Tuning a minibinder against a universal stress protein

The target was a universal stress protein from Streptosporangiales, possibly just one domain of it. Its binding site centred on a beta strand, with a helix on one side and more strands and loops on the other.

Target sequence: MIIAGVDGSRAGLEACAWAAREAVLRGTPLTVMHALPRWCVDTADGRYADVAGWMRRGGLDLLAVAEDRAHRERPGLKVETVLAAGDPRTR

Starting binder, 63 residues: VILVFFANGNLMTFSLDERGNVYRARVIRRRRRPPSPRESARSARFARVFLRLVAEFVRRRNQ

This is the structural model for those sequences.
Amino acid sequence: MIIAGVDGSRAGLEACAWAAREAVLRGTPLTVMHALPRWCVDTADGRYADVAGWMRRGGLDLLAVAEDRAHRERPGLKVETVLAAGDPRTR
Amino acid sequence: VILVFFANGNLMTFSLDERGNVYRARVIRRRRRPPSPRESARSARFARVFLRLVAEFVRRRNQ
């Protein structure tokens, strides 16, 4: 299993493309992962709910772009996307 | 499991075992310019966060 970590940068998309090529060479699916602060993932209501929703939507859009990049590099590759929660205090 | 991402301007790979422990780290592509100390520290923190998340992800999938 190969996991590509992406951060929305062009460099992150290039890492995703490299990972796609490697995944095909190894005969394994690709997982694309993006991390948001935990409050972005866990907040459903309250004062920050709209902001958290925007962050999650942005993360999902980023993962969709990265998945498209991986498929352009290697059509037919099985790609899974994961939006993961990171805790800023554990930085 | 192999984690691939850009950190500190480098394309890097980390190999993890079934428990999520890193047993290999490699630099595939180097940054054109060396990073400042501040950039390097920031990139190291983000890399550590990603490694932790991947280790947790691997452990959960092996339940």

The binder's first strand paired with the target's, with backbone hydrogen bonds from binder Ile2 and Val4 to target Met1, Ile3 and Gly5. Its sheet covered target Ala15 and Trp18, while its helix lay across target Ile3, Met33 and Ala35. All structures and binding effects here were computed, and none was tested in the lab. Each mutant was made from the best binder so far, the incumbent, and compared with it.

1. The substitutions p.Ile28Ala/p.Arg52Gln seemed to leave predicted affinity about where it was. Alanine still reached target Trp18, suggesting that this contact did not need isoleucine's bulk. Binder Gln52 grazed target Asp87, where the arginine had lacked a steady partner. The starting design remained the incumbent.

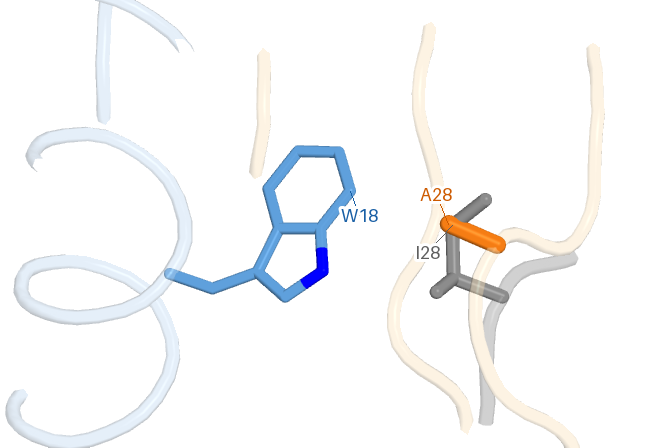
The p.Ile28Ala substitution beside target Trp18, with the old side chain gray, the new one orange and the target blue. The close-ups each come from a single predicted structure, whose polar contacts are dashed; the text counts only contacts that most of the models share.

2. In the model, p.Val22Ile/p.Ser43Phe/p.Leu53Phe made the binder no more or less sticky, and the mutant was set aside. Binder positions 22 and 43 had no lasting target contact before or after. Phe53 kept the leucine's contacts with target Ala85 and Gly86 and added Ala35 and Ala84, but neighbouring binder Val54 lost target Ile3 and Met33, perhaps cancelling any benefit.

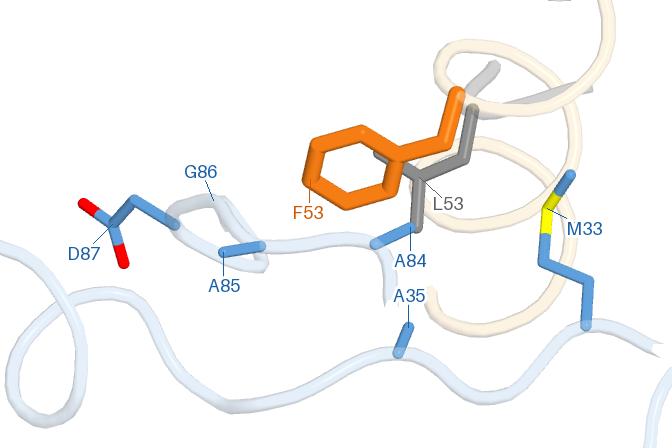
The p.Leu53Phe substitution with target Ala35, Ala84, Ala85 and Gly86.

3. For predicted binding, p.Phe5Met/p.Leu11Phe/p.Arg61Asn was neither a gain nor a loss, so the incumbent stood. Binder Met5 only brushed target Gly5, where the ring had rested, and binder Phe11 traded target Trp18 for Glu14 while keeping Ala15. The short, neutral asparagine gave up the salt bridge to target Glu80.

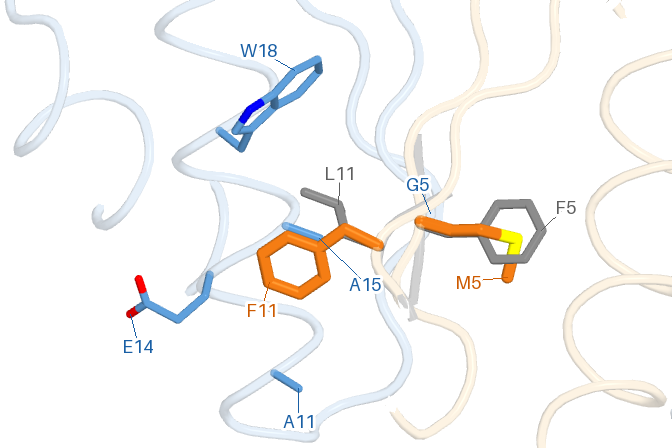
The p.Phe5Met/p.Leu11Phe substitutions with target Gly5, Glu14, Ala15 and Trp18.

4. The substitutions p.Phe5Lys/p.Leu11Val/p.Arg61Leu appeared to lower predicted affinity and were dropped. The original residues had touched target Gly5, Ala15, Trp18 and Glu80, but the mutant could not be placed reliably enough to compare contacts. A charged lysine on the largely nonpolar pairing strand was one possible cause.

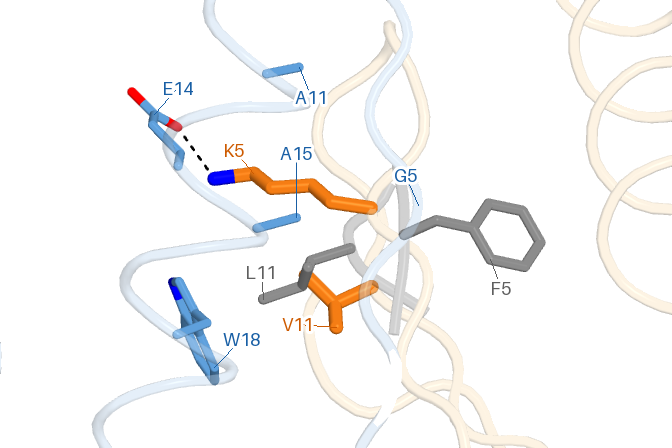
The p.Phe5Lys/p.Leu11Val substitutions with target Gly5, Ala15 and Trp18.

5. As modelled, p.Arg61Tyr left the binder about as sticky as the incumbent, which stayed. Tyrosine lost the salt bridge to target Glu80 and found no steady replacement. The bridge was probably worth little, as is common when water competes for the charges.

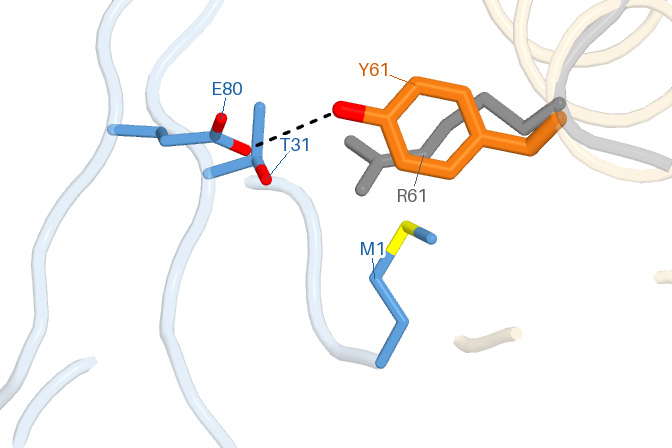
The p.Arg61Tyr substitution with target Met1, Thr31 and Glu80.

6. In computed binding, p.Leu11Met was level with the incumbent and was not kept. The flexible methionine preserved leucine's packing on target Ala15 and Trp18 and also reached Glu14. Either nonpolar side chain seemed adequate for this helix face.

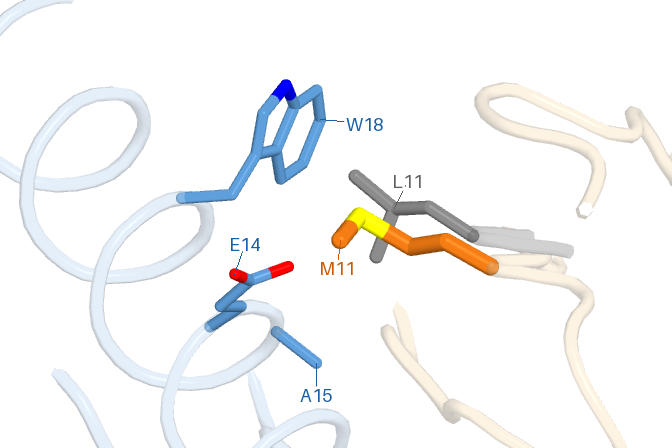
The p.Leu11Met substitution with target Glu14, Ala15 and Trp18.

7. The substitutions p.Ile28Val/p.Val49Arg/p.Leu53Ala appeared to raise predicted affinity, giving a new incumbent. Binder Val28 stayed on target Trp18. Where binder Val49 had touched target Arg91, the long arginine lay along target Ala35, Leu36, Pro37 and Gly86. Binder Ala53 only skimmed the surface, and binder Phe50 shifted from target Ala35 to Ile3 and Ala4. A smaller residue at 53 may have let the helix settle, although no substitution was tested alone.

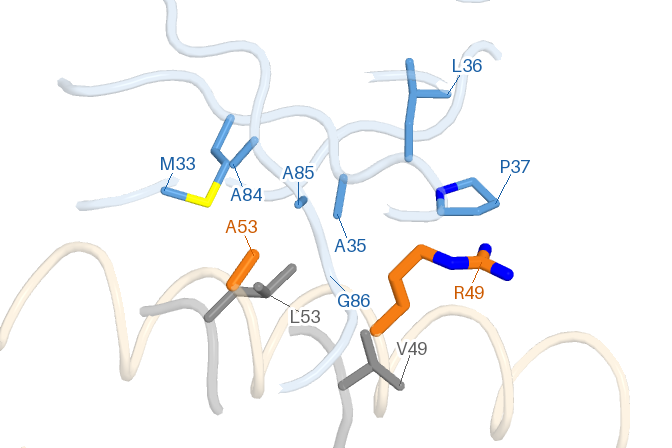
The p.Val49Arg/p.Leu53Ala substitutions with target Ala35, Leu36, Pro37 and Gly86.

8. In the model, p.Thr13Ile made the binder stickier, and it was carried forward. Both side chains rested on target Trp18, so the gain came without a new partner. Replacing a hydroxyl with hydrocarbon may have suited the indole ring in this particular design.

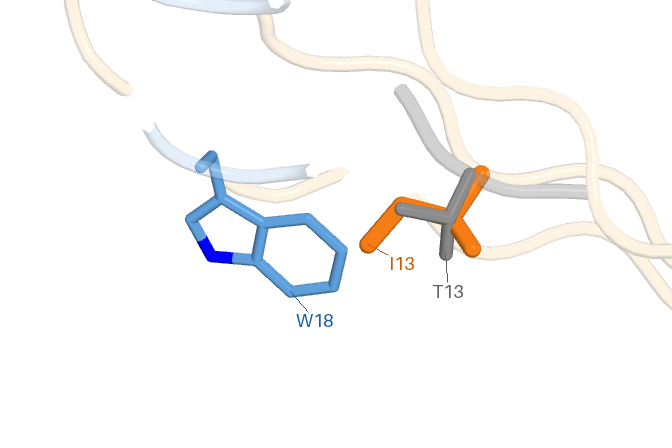
The p.Thr13Ile substitution beside target Trp18.

9. For predicted binding, p.Arg61Leu was neither an advance nor a setback, and the incumbent kept its arginine. Leucine held the contact with target Met1 but could not form the salt bridge to Glu80, which again looked dispensable.

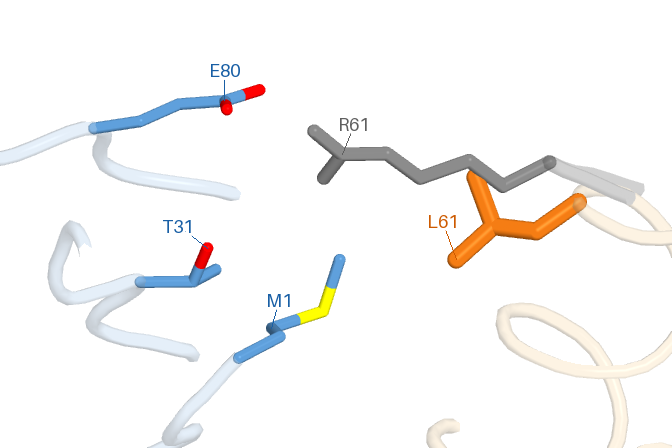
The p.Arg61Leu substitution with target Met1, Thr31 and Glu80.

10. The substitution p.Phe5His seemed to leave computed affinity lower and was rejected. Phenylalanine had only grazed target Gly5 and Ala15, and histidine grazed Gly5 alone. However, binder Val1 and Phe50 both lost target Ile3, so the nonpolar ring may have been supporting the binder's own packing.

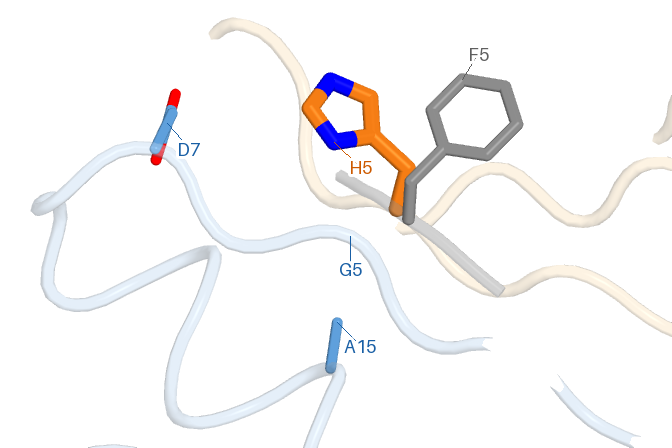
The p.Phe5His substitution with target Gly5, Asp7 and Ala15.

11. As modelled, p.Arg31Ala rendered the binder stickier, and this mutant became the incumbent. Neither residue at this binder loop position made steady contact with the target, so the contacts did not explain the gain.

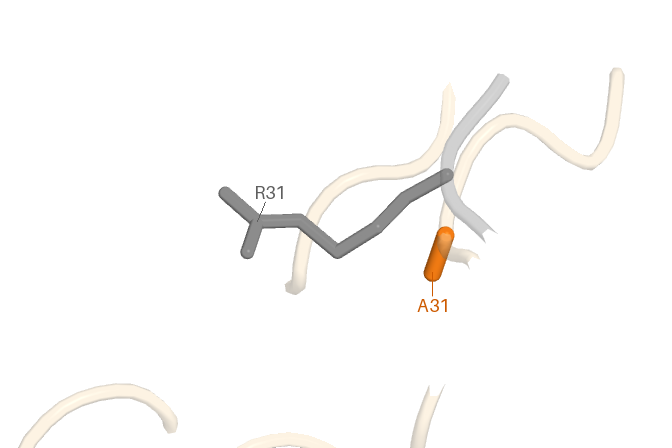
The p.Arg31Ala substitution, with no target residue near enough to draw.

12. In predicted binding, p.Phe6Met/p.Leu11Met/p.Ala53Pro was a step backward and was discarded. Binder position 6 lost target Glu14, while positions 11 and 53 kept their partners. Binder Phe46 lost target Gly5, and binder Arg49 lost target Ala35 and Gly86. Proline, which lacks a backbone hydrogen bond donor, may have distorted the helix, though removing the ring at 6 could also have mattered.

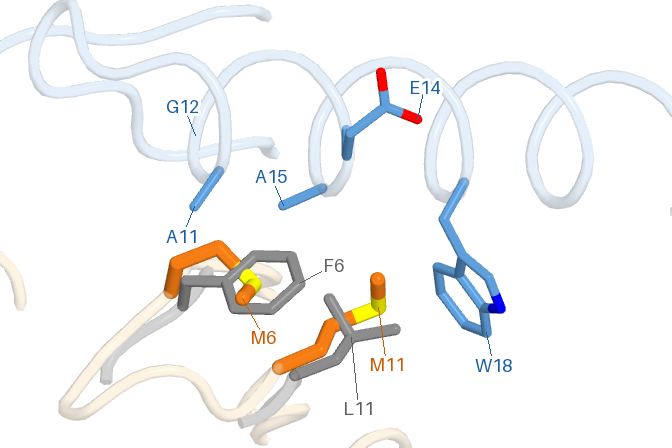
The p.Phe6Met/p.Leu11Met substitutions with target Ala11, Glu14, Ala15 and Trp18.

13. The substitutions p.Arg49Trp/p.Phe57Met appeared to leave predicted affinity far lower, and the incumbent stood. Tryptophan touched target Ala35, Ala85 and Gly86 but missed Leu36 and Pro37. Methionine merely brushed target Met33, where phenylalanine had covered Ile3, Thr31, Met33 and Val82. Binder Phe6 and Phe46 lost contacts too, suggesting that the disturbance spread across the interface.

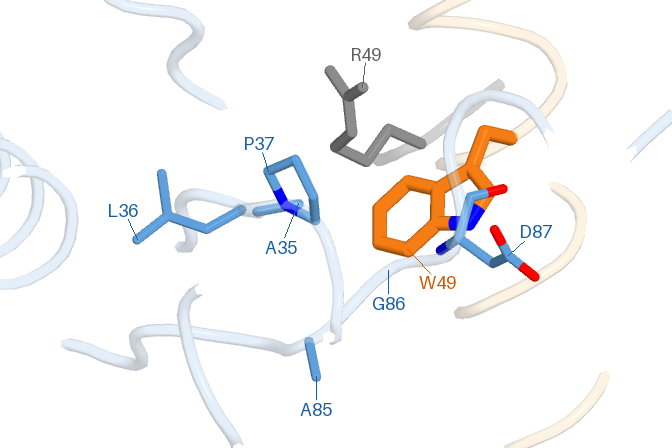
The p.Arg49Trp substitution with target Ala35, Leu36, Pro37 and Gly86.

14. In the model, p.Ala53Asn/p.Phe57Trp made the binder much less sticky, and neither substitution was kept. Asparagine replaced alanine's light touch with packing on target Ala84 and a hydrogen bond to the Gly86 backbone, while binder Arg52 lost that glycine. Tryptophan reached target Met1 and Ile3 but left Thr31, Met33 and Val82. The new hydrogen bond apparently could not offset a poorer fit.

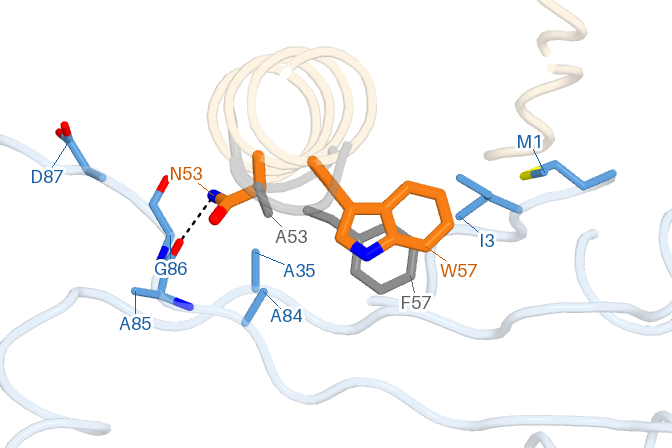
The p.Ala53Asn/p.Phe57Trp substitutions with target Met1, Ile3, Ala84 and Gly86.

15. For computed binding, p.Ala25Arg/p.Arg52Ser/p.Val54Ala was an improvement and became the incumbent. Serine kept target Gly86 and exchanged arginine's packing on Pro88 for a hydrogen bond to the Asp87 backbone, while binder Arg48 picked up that proline. Binder Ala54 retained only a trace of valine's packing on target Ile3 and Met33, and position 25 still had no steady partner. The hydrogen bond was a plausible contributor, but was never isolated.

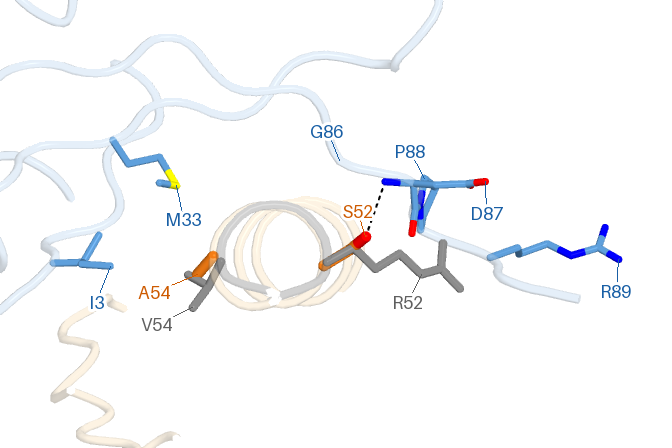
The p.Arg52Ser/p.Val54Ala substitutions with target Ile3, Met33, Gly86, Asp87 and Pro88.

16. With p.Val4His, predicted affinity seemed to stay where it was, and valine was retained. The backbone hydrogen bonds to target Ile3 and Gly5 survived, as did packing on Trp18 and Ala19. Histidine swapped target Ala15 for Glu22, and binder Ile13 lost target Trp18. Strand pairing may have mattered more here than the side chain did.

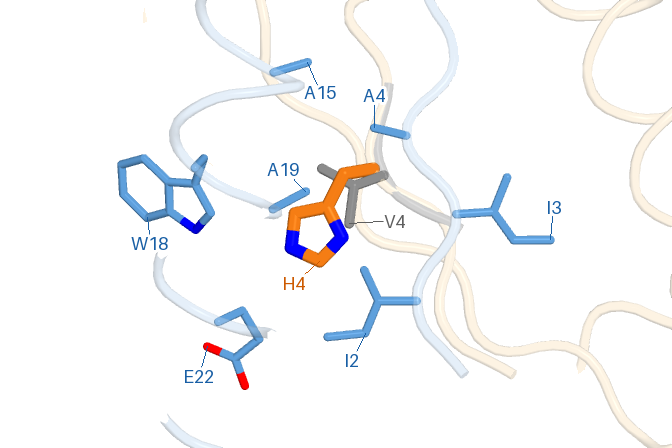
The p.Val4His substitution with target Ile3, Ala15, Trp18, Ala19 and Glu22.

17. As modelled, p.Ile13Thr/p.Arg61Leu made the binder stickier, and both substitutions were carried forward. Binder positions 13 and 61 still touched target Trp18 and Met1, respectively. Elsewhere, binder Arg29 gained a salt bridge to target Glu14, and binder Phe57 lost target Met1. Since this mutant undid an earlier gain and repeated a neutral change, the effects probably depended on the surrounding sequence.

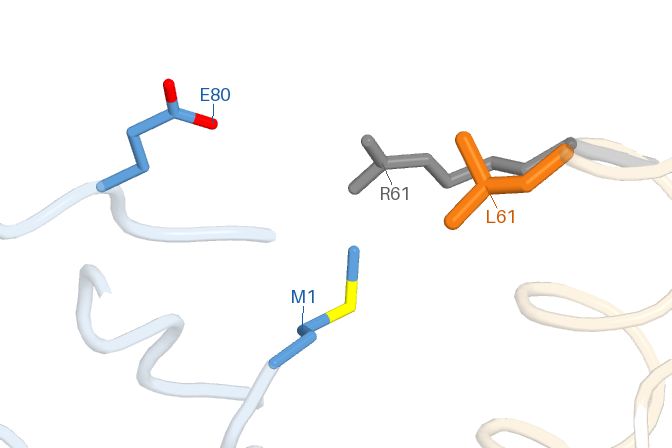
The p.Arg61Leu substitution with target Met1 and Glu80.

18. In predicted binding, p.Phe5Leu/p.Arg48Gln/p.Ala53Trp was a large step backward and was rejected. Leucine kept phenylalanine's faint contacts, while glutamine lost a light touch on target Pro88. Tryptophan spread over target Ala35 and Ala84 through Pro88. Binder Arg49 stopped packing on target Ala35 and Gly86, though it gained a hydrogen bond to the Ala35 backbone. The large ring may have crowded it out, but the change at 5 could have contributed.

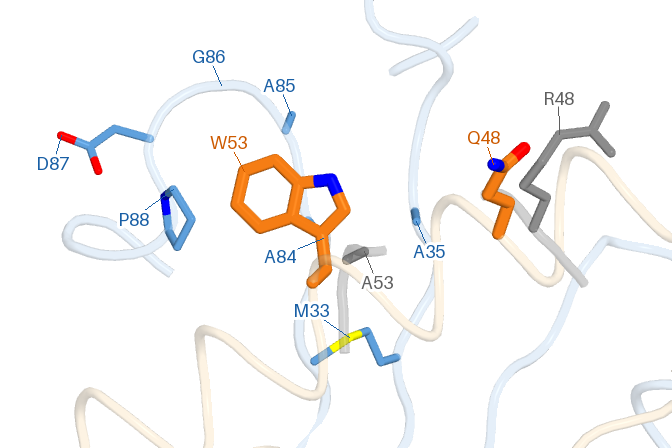
The p.Arg48Gln/p.Ala53Trp substitutions with target Ala35 and Ala84 through Pro88.

The best design overall was mutant 17, which was predicted to bind far better than the start and had a confidently modelled interface. It carried p.Ala25Arg/p.Ile28Val/p.Arg31Ala/p.Val49Arg/p.Arg52Ser/p.Leu53Ala/p.Val54Ala/p.Arg61Leu, with position 13 back at threonine.

Final sequence: VILVFFANGNLMTFSLDERGNVYRRRVVRRARRPPSPRESARSARFARRFLSAAAEFVRRLNQ

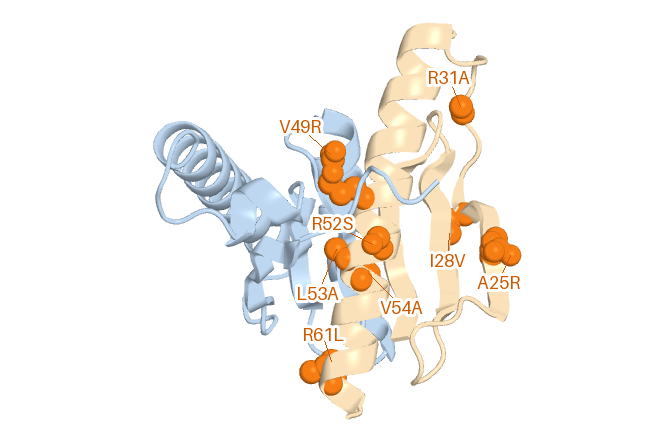
The final complex, with the target pale blue, the binder pale orange and side chains that differ from the start as orange spheres.

The predictions favored a binder that paired its backbone with the target's first strand through positions 2 and 4, then covered the mostly nonpolar surface on either side. On the sheet, binder Phe6, Leu11, Thr13 and Val28 covered the target helix around Ala15 and Trp18, and binder Arg29 met target Glu14. This side tolerated some variety, including methionine at 11 and histidine at 4, while the preference at 13 depended on context.

On the binder helix, the predictions favored phenylalanines at 46, 50 and 57, a long arginine at 49, a small polar residue at 52 and alanines at 53 and 54, although the substitutions here were only tested in groups. Position 61 needed no salt bridge. The models argued against histidine or lysine at binder position 5, against proline, asparagine or tryptophan at 53, and against replacing Arg49 or Phe57. Of those warnings, only histidine at 5 rested on a single substitution.